# Fitting an antibody Fv to a phage protein

An aspartate in a loop of the target, a phage protein, faces a cluster of arginines on our starting antibody. Around it lie other acidic residues, exposed backbone and hydrophobic side chains.

Target: MKYYHVTPVKNMVAIQKDGLKPETFLAENIELARAFAVLYGWSPYALFEVNISSNAVVISDDHNEEYFKALLKTDSAKCYMTFNDIAKENLTLLGVWEFDRP

Starting Fv: VH: EVQLQQSGAELVKPGASVKLSCTASGFDITKYLMHWVKQRPEQGLEWIGRIDAKNGDTKYDPKFQGKATITADTSSNAAYLQLSSLTSEDTAVYFCARLNGRRNYWGQGTLVTVSS VL: DIVLTQSPASLAVSLGQRATISCRASESDDYEGRNRLHWYQQKPGQPPKLLIYRASNLASGIPTRFSGSGSRTDFTLTINPVEADDVATYYCQQNLRGQVAFGGGTKLEIK

Folding the sequences together gives this model.
């Protein structure tokens, strides 16, 4: 399964070296991940694709899913987490982005 | 509607064991962690441990190691708490809970009374 | 191990006044700005009820007179104004590394 993680760029090099820590938020899709970066004001932000077994995650339910469903015009806006480290081999950096404040 | 239905009150003798159940409806327990929490009469909340029902992975507070065993049955959508070598210190209400983020759900609690 | 130190253990407040409850965590969970520190209200004979999630977010159906603040290791629950229905015990809770800890609780009474 593919999941998506956004983070402030200052964390990018450590993640590329060491992977992701347990309980890192994993969004179900790219649009949701980007929405978190905007909401938290993370600019620049790095976006990772995370390829791990669906057996390795549980639903985190730490965010207002109803808000994000409405914002993204979708039926689902779920996040997940693991309780083990995610090895760097399971990560693909998709890019680094900046945004201006509206 | 999410509900956690716990088994009924238990009156047990010192030295015995007891197994409490927590059956979930409205969600699949393999998607979340299931937690157990102890509350002695007029005392605070103590986390016992949790289980990932998908794979049986457990984690316990050190003070409950050897006392508590958490299991799950995915076919019945239920989690279980077994308490061994019961003493008066084990007299408490035991809650099961889904403690993930902003939508937490608690069972009604099961009273265990250890009495000679 | 995660330890949450809650203060005061009990608090008596007049109706309409402000109540402030502190929680200090032995470890920070401020990874990527997340604070998995939650506040609960518990009345006798009932399971705990979520008030505040992730330090400062009001749970669904909770009156705005409840608020949470803080980060890293120091967190505060504020009830302003205190109403009669607020007589209860309040707990902080932290999730970290698959473990959970609860604070010792604060009993709120009306003076």
């Amino acid at each position: 399964m593919k999941y998506y993680h956004v983070t402030p760029v200052k964390n990018m090099v450590a993640i590329q070296k060491d992977g992701l820590k347990p309980e890192t938020f994993l969004a179900e899709n790219i649009e949701l991940a980007r929405a978190f970066a905007v909401l938290y004001g993370w600019s620049p932000y790095a976006l990772f694709e995370v390829n791990i077994s669906s057996n390795a995650v549980v639903i985190s339910d730490d965010h207002n899913e109803e808000y994000f469903k409405a914002l993204l015009k979708t039926d689902s806006a779920k996040c997940y987490m693991t309780f083990n480290d995610i090895a760097k081999e399971n990560l693909t950096l998709l890019g680094v982005w900046e945004f201006d404040r509206p | 509607e999410v509900q956690l239905q716990q088994s009924g009150a238990e009156l047990v003798k010192p030295g015995a064991s007891v197994k409490l159940s927590c059956t979930a409806s409205g969600f699949d327990i393999t998607k979340y962690l299931m937690h157990w929490v102890k509350q002695r009469p007029e005392q605070g909340l103590e986390w016992i441990g949790r289980i990932d029902a998908k794979n049986g992975d457990t984690k316990y507070d050190p003070k409950f190691q050897g006392k508590a065993t958490i299991t799950a049955d995915t076919s019945s959508n239920a989690a279980y708490l077994q308490l061994s070598s019961l003493t008066s210190e084990d007299t408490a209400v035991y809650f099961c809970a889904r403690l993930n983020g902003r939508r937490n759900y608690w069972g009604q609690g099961t009273l265990v009374t250890v009495s000679s | 191990d995660i330890v949450l130190t809650q203060s005061p253990a009990s608090l008596a407040v007049s109706l309409g006044q402000r109540a402030t409850i502190s929680c200090r965590a032995s470890e920070s969970d401020d990874y990527e700005g997340r604070n998995r520190l939650h506040w609960y209200q518990q009345k006798p004979g009932q399971p705990p009820k979520l008030l505040i999630y992730r330090a400062s977010n009001l749970a669904s159906g909770i009156p705005t007179r409840f608020s949470g603040s803080g980060s890293r290791t120091d967190f505060t629950l504020t009830i302003n104004p205190v109403e009669a229905d607020d007589v209860a015990t309040y707990y902080c809770q932290q999730n970290l590394r698959g473990q959970v800890a609860f604070g010792g609780g604060t009993k709120l009474e009306i003076k």

Structures and binding effects are all computed, not measured, and may be mistaken. Numbering is sequential along each chain. Binder residues carry VH or VL, and unprefixed residues are the target's. Each trial modifies the parent, the best design so far.

## Trial 1: aspartate in place of VH Lys31

In CDR-H1, VH Lys31 packs against target Ile59, and their backbones hydrogen-bond. Predicted binding by the aspartate variant resembles that of the parent, which stays. Both contacts survive, suggesting that charge matters little here.

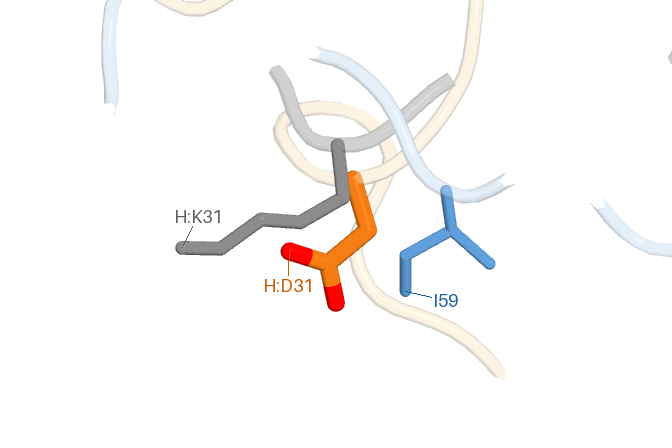
Aspartate in place of VH Lys31 beside Ile59, with the old side chain gray, the new one orange and target residues blue. These views use one predicted model apiece and draw its polar contacts as dashes; a bond that most other predictions lack is treated as absent in the text.

## Trial 2: glycine in place of VH Asn100

This CDR-H3 asparagine hydrogen-bonds to the backbone of Ile59. The glycine variant seems, in the model, to bind more strongly, and becomes the parent. Glycine only grazes Ser60, Asp61 and Asp62, and hydrogen bonds are lost elsewhere. The contacts do not explain the gain, though added backbone freedom may help the loop settle.

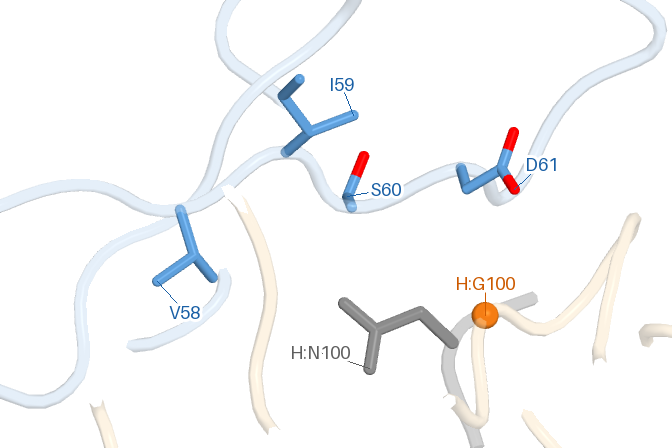
Glycine in place of VH Asn100, with target residues Val58 through Asp61.

## Trial 3: proline in place of VH Arg103

VH Arg103 rests against Asp61 and forms salt bridges with Asp61, Glu65 and Glu66. On this prediction, proline would make binding weaker, so the parent stays. Proline still touches Asp61, but probably suffers from offering no charge to this acidic patch.

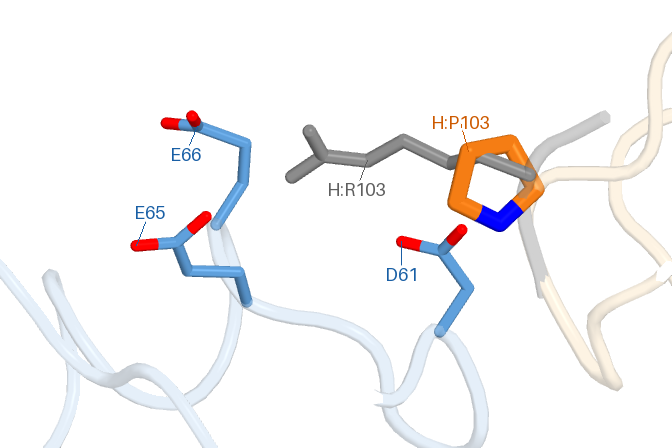
Proline in place of VH Arg103, with Asp61, Glu65 and Glu66.

## Trial 4: valine in place of VH Arg103, proline in place of VL Tyr31

The arginine pairs with the same acids, while VL Tyr31, in CDR-L1, lies against Lys21 and Thr24. Per the model, binding moves downward, and neither replacement is kept. Valine retains packing and makes a backbone hydrogen bond with Asp61, but forms no salt bridges. Proline merely brushes Asn11. Either loss could be responsible.

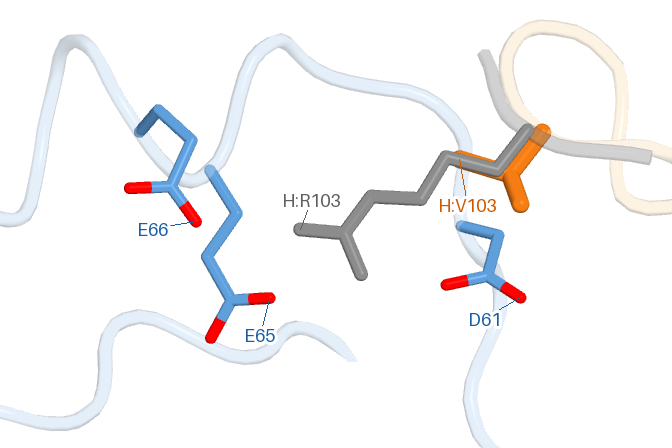
Valine in place of VH Arg103, with Asp61, Glu65 and Glu66.

## Trial 5: serine in place of VH Tyr32

This CDR-H1 tyrosine packs against Ile59. Predicted binding under the replacement is severely impaired, and the parent stands. The model cannot place this variant on the target reliably, so its contacts are unknown. Perhaps the ring provides support that little serine cannot.

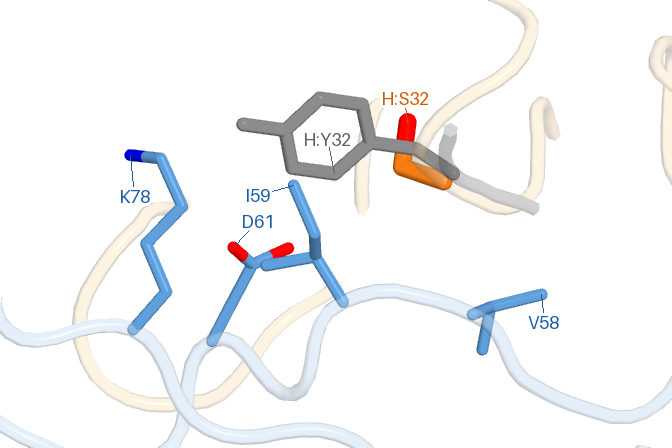
Serine in place of VH Tyr32, with Val58, Ile59, Asp61 and Lys78.

## Trial 6: phenylalanine in place of VL Glu32

VL Glu32 hydrogen-bonds to His5 and Thr7 on a target strand. Here the computed binding is weaker than that of the parent, which remains. The ring contacts His5, Thr7, Pro8, Asn11 and Trp42, while VL Tyr31 loses its packing on Lys21. Broader packing apparently fails to repay the lost hydrogen bonds.

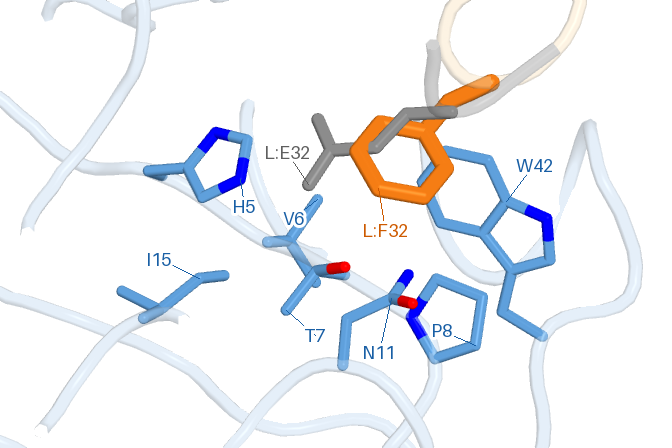
Phenylalanine in place of VL Glu32, with neighbors including His5, Thr7 and Trp42.

## Trial 7: serine in place of VH Arg102, lysine in place of VL Arg36

VH Arg102 bonds backbone to backbone with Asp61, lies along Asp62, His63 and Asn64, hydrogen-bonds to Asn64 and pairs with Glu66. VL Arg36 packs and forms a salt bridge with Glu23. Predicted binding resembles that of the parent, which is retained. Serine hydrogen-bonds to the backbone of Asp61 and His63, and lysine keeps the Glu23 bridge. Those preserved attachments may suffice, although opposing effects could also cancel.

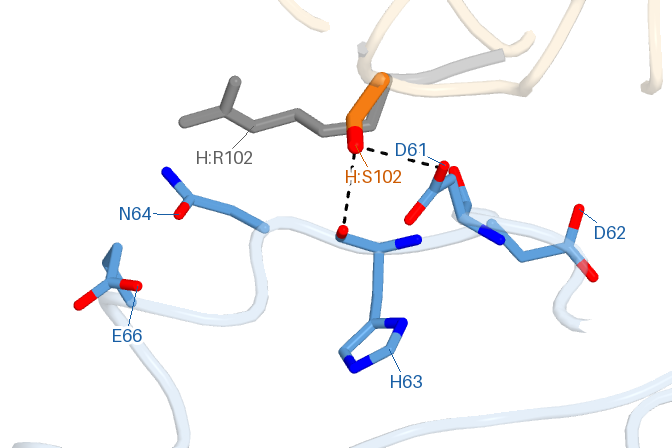
Serine in place of VH Arg102, with Asp61 through Asn64 and Glu66.

## Trial 8: aspartate in place of VH Lys31, phenylalanine in place of VL Gly98

VH Lys31 contacts Ile59, and the backbone of VL Gly98, in CDR-L3, hydrogen-bonds to Glu23. The variant seems to bind less strongly in the model and is set aside. Those contacts persist, and the ring adds packing on Glu23, Met81, Thr82 and Phe83, but VL Arg36 stops packing on Glu23. Since aspartate alone was neutral on an earlier parent, crowding by phenylalanine is the likelier cause.

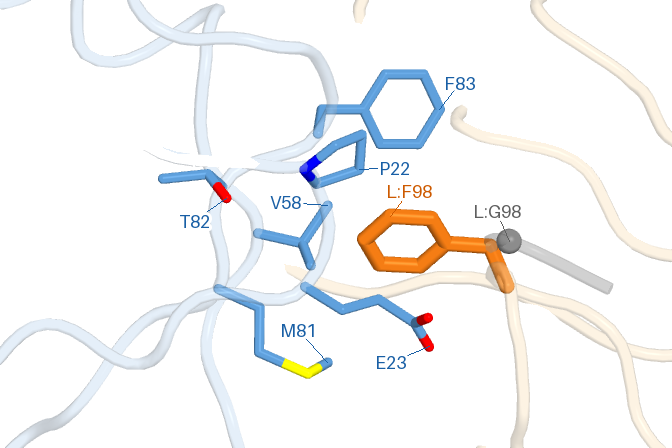
Phenylalanine in place of VL Gly98, with neighbors including Glu23, Met81 and Phe83.

## Trial 9: phenylalanine in place of VH Asp52, isoleucine in place of VH Asn55

Both CDR-H2 residues lightly touch target Asn55, and VH Asp52 also grazes Val58. On this prediction, the pair would make binding stronger, and it enters the parent. Phenylalanine packs against target Asn55, Val58 and Phe83, and isoleucine against target Asn55. VH Asp57 also gains contact with Phe83. Covering this largely hydrophobic patch plausibly helps, but neither replacement can be credited alone.

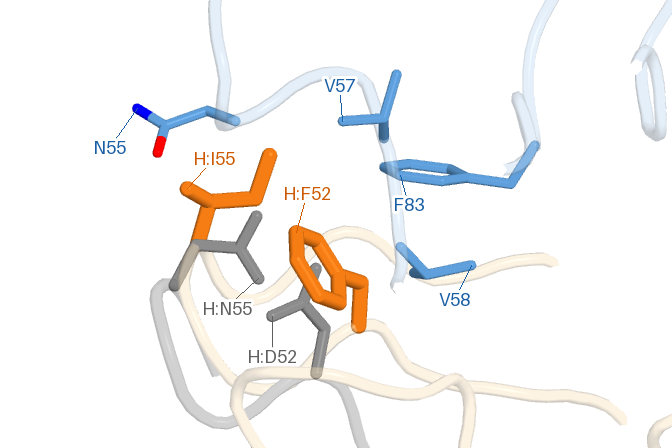
Phenylalanine in place of VH Asp52 and isoleucine in place of VH Asn55, with target Asn55, Val57, Val58 and Phe83.

## Trial 10: isoleucine in place of VH Leu33, arginine in place of VH Lys59

VH Leu33 packs against Val58 and Phe83, while VH Lys59 scarcely reaches Asn84. Per the model, binding moves sharply downward, so the parent stays. Isoleucine keeps both partners, and arginine only skims Phe83 and Asn84. VH Arg50 and VH Asp57 lose their hydrogen bonds to Asn84, which may contribute, but the contacts hardly explain so large a drop.

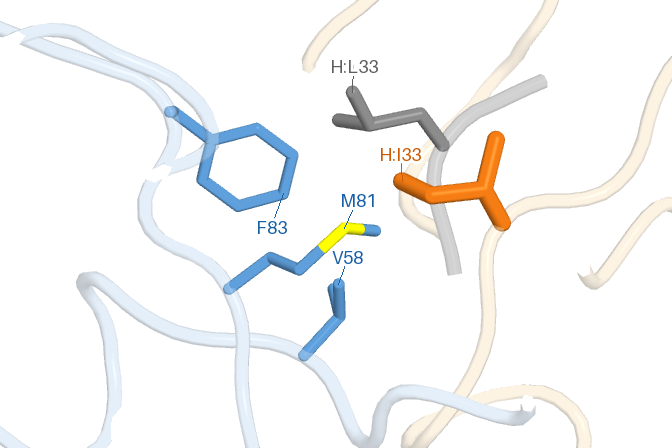
Isoleucine in place of VH Leu33, with Val58, Met81 and Phe83.

## Trial 11: tyrosine in place of VL Arg34

This CDR-L1 arginine lies against Phe25. Predicted binding under the replacement is preserved, and the parent is unchanged. Tyrosine also packs on Phe25, suggesting that the position supplies surface more than charge.

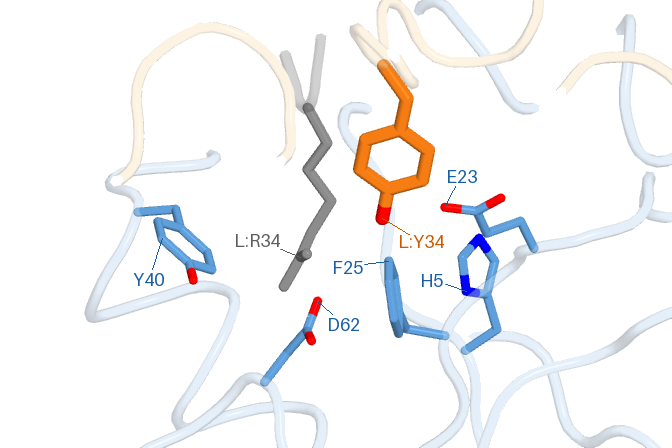
Tyrosine in place of VL Arg34, with neighbors including Glu23, Phe25 and Tyr40.

## Trial 12: glycine in place of VL Tyr53

This framework tyrosine makes only marginal contact with Asp62. The glycine variant's computed binding is stronger than the parent's, and it is carried forward. Glycine has no lasting target contact. However, VH Tyr32 now packs on Asp61, and the backbones of VH Gly101 and VH Arg102 bond to Asp62 and Asp61 respectively, while some other hydrogen bonds disappear. Removing the ring may let CDR-H3 seat differently.

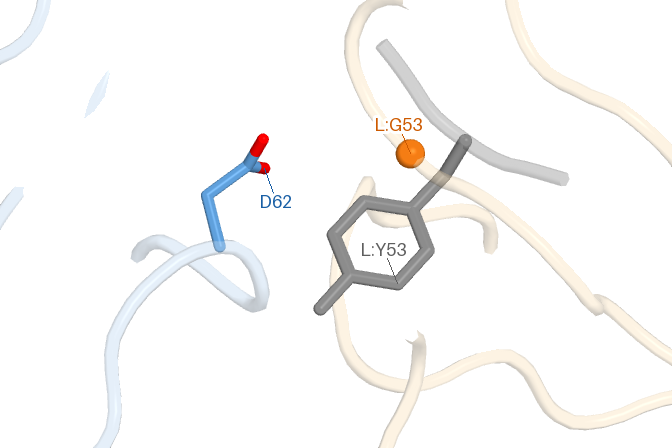
Glycine in place of VL Tyr53, with Asp62.

## Trial 13: leucine in place of VH Arg98

At the base of CDR-H3, VH Arg98 forms a salt bridge with Asp61. Predicted binding by the leucine variant trails far behind that of the parent, which stays. Leucine makes no steady contact, and VH Arg102 and VH Arg103 lose their backbone bonds to Asp61. The bridge probably anchors the whole loop.

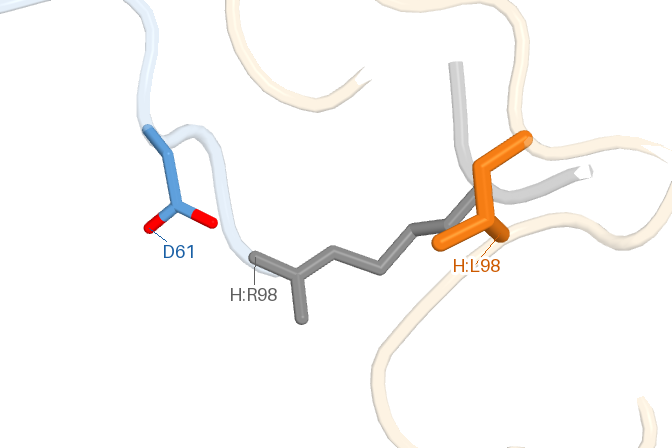
Leucine in place of VH Arg98, with Asp61.

## Trial 14: tyrosine in place of VH Leu99, phenylalanine in place of VL Tyr31

VH Leu99 grazes Asp61. VL Tyr31 packs on Lys21 and Thr24, hydrogen-bonding to the former's backbone and to Thr24. The variant seems to bind less strongly in the model and is dropped. The new tyrosine still only grazes Asp61. Phenylalanine shifts to Asn11, Ala14 and Ile15, and VL Arg36 and VL Asn95 lose their polar links to Glu23. The missing hydroxyl is a plausible cause, though it is not isolated.

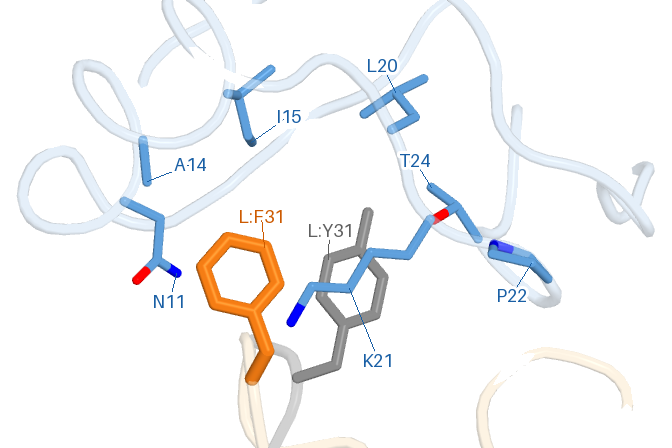
Phenylalanine in place of VL Tyr31, with neighbors including Asn11, Ile15, Lys21 and Thr24.

## Trial 15: lysine in place of VH Arg102, phenylalanine in place of VL Tyr31

VH Arg102 bonds to the Asp61 backbone and packs along Asp62 through Asn64, while VL Tyr31 holds Lys21 and Thr24. On this prediction, the pair would make binding weaker, so the parent stays. Lysine reproduces the arginine's contacts, whereas phenylalanine again moves to Asn11 and Ile15. The recurrence points toward the lost hydroxyl without proving it.

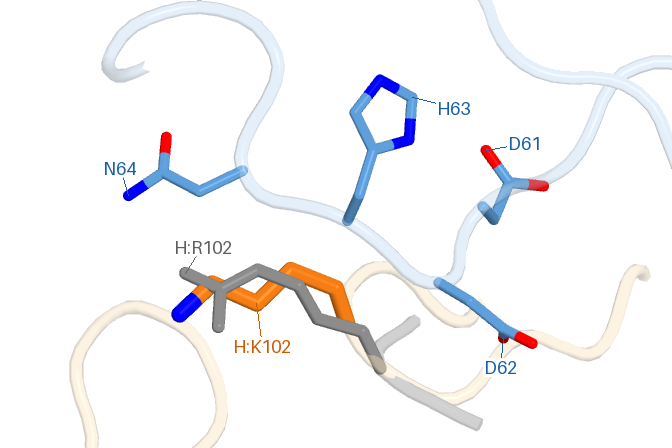
Lysine in place of VH Arg102, with Asp61 through Asn64.

## Trial 16: valine in place of VH Leu33

VH Leu33 spans Val58 and Phe83. Per the model, binding with valine moves downward, and the parent is kept. Valine reaches only Val58, and VH Asp57 loses its bond to Asn84, as in the isoleucine variant. Both substitutes branch near the backbone, so leucine's shape may matter along with its reach.

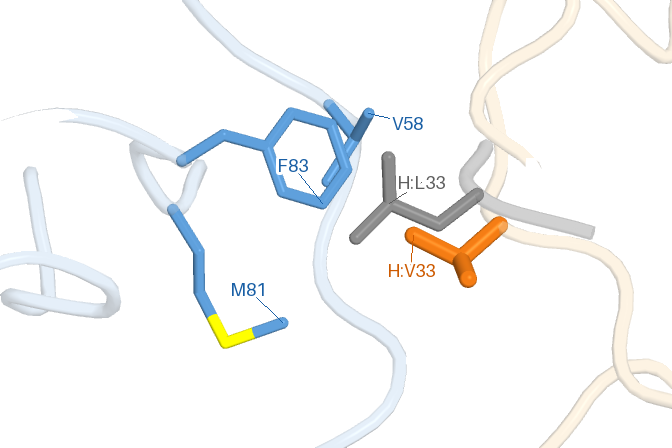
Valine in place of VH Leu33, with Val58, Met81 and Phe83.

## The resulting design

The best design comes from trial 12 and carries VH Phe52, VH Ile55, VH Gly100 and VL Gly53. It is predicted to bind far better than the starting Fv, with a confidently modelled interface.

Final Fv: VH: EVQLQQSGAELVKPGASVKLSCTASGFDITKYLMHWVKQRPEQGLEWIGRIFAKIGDTKYDPKFQGKATITADTSSNAAYLQLSSLTSEDTAVYFCARLGGRRNYWGQGTLVTVSS VL: DIVLTQSPASLAVSLGQRATISCRASESDDYEGRNRLHWYQQKPGQPPKLLIGRASNLASGIPTRFSGSGSRTDFTLTINPVEADDVATYYCQQNLRGQVAFGGGTKLEIK

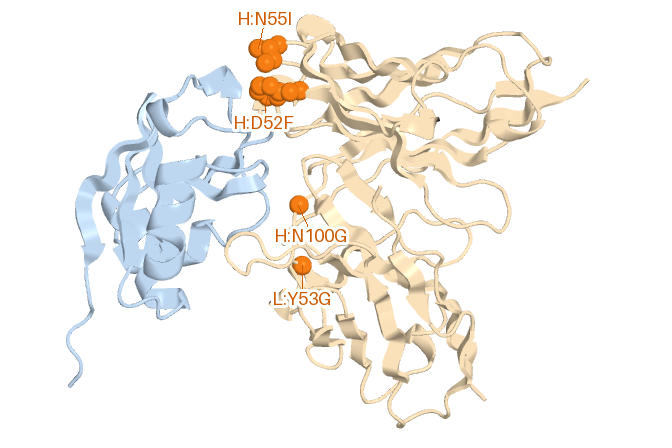
The final complex, with the target pale blue, the binder pale orange and side chains that differ from the start as orange spheres.

## What this target wants

The predictions favor positive charge at Asp61, supplied by VH Arg98 and VH Arg103, and the ring of VH Tyr32 against Ile59. Over Val58 and Phe83 they favor hydrophobic cover from VH Leu33 and the jointly introduced VH Phe52 and VH Ile55. Glycine is preferred at VH 100 and VL 53, perhaps to give CDR-H3 freedom and room.

On the VL side, they favor hydrogen-bonding side chains: VL Glu32 toward His5 and Thr7, and probably VL Tyr31 toward Lys21 and Thr24. A basic residue at VL 36 pairs with Glu23. VH 31, VL 34 and possibly VH 102 appear more forgiving.

The predictions argue against uncharged replacements for VH Arg98 or VH Arg103, a small residue at VH 32, branching near the backbone at VH 33, and probably bulk at VL 98. Extra packing does not appear worth sacrificing a well-placed hydrogen bond to His5 or Thr7.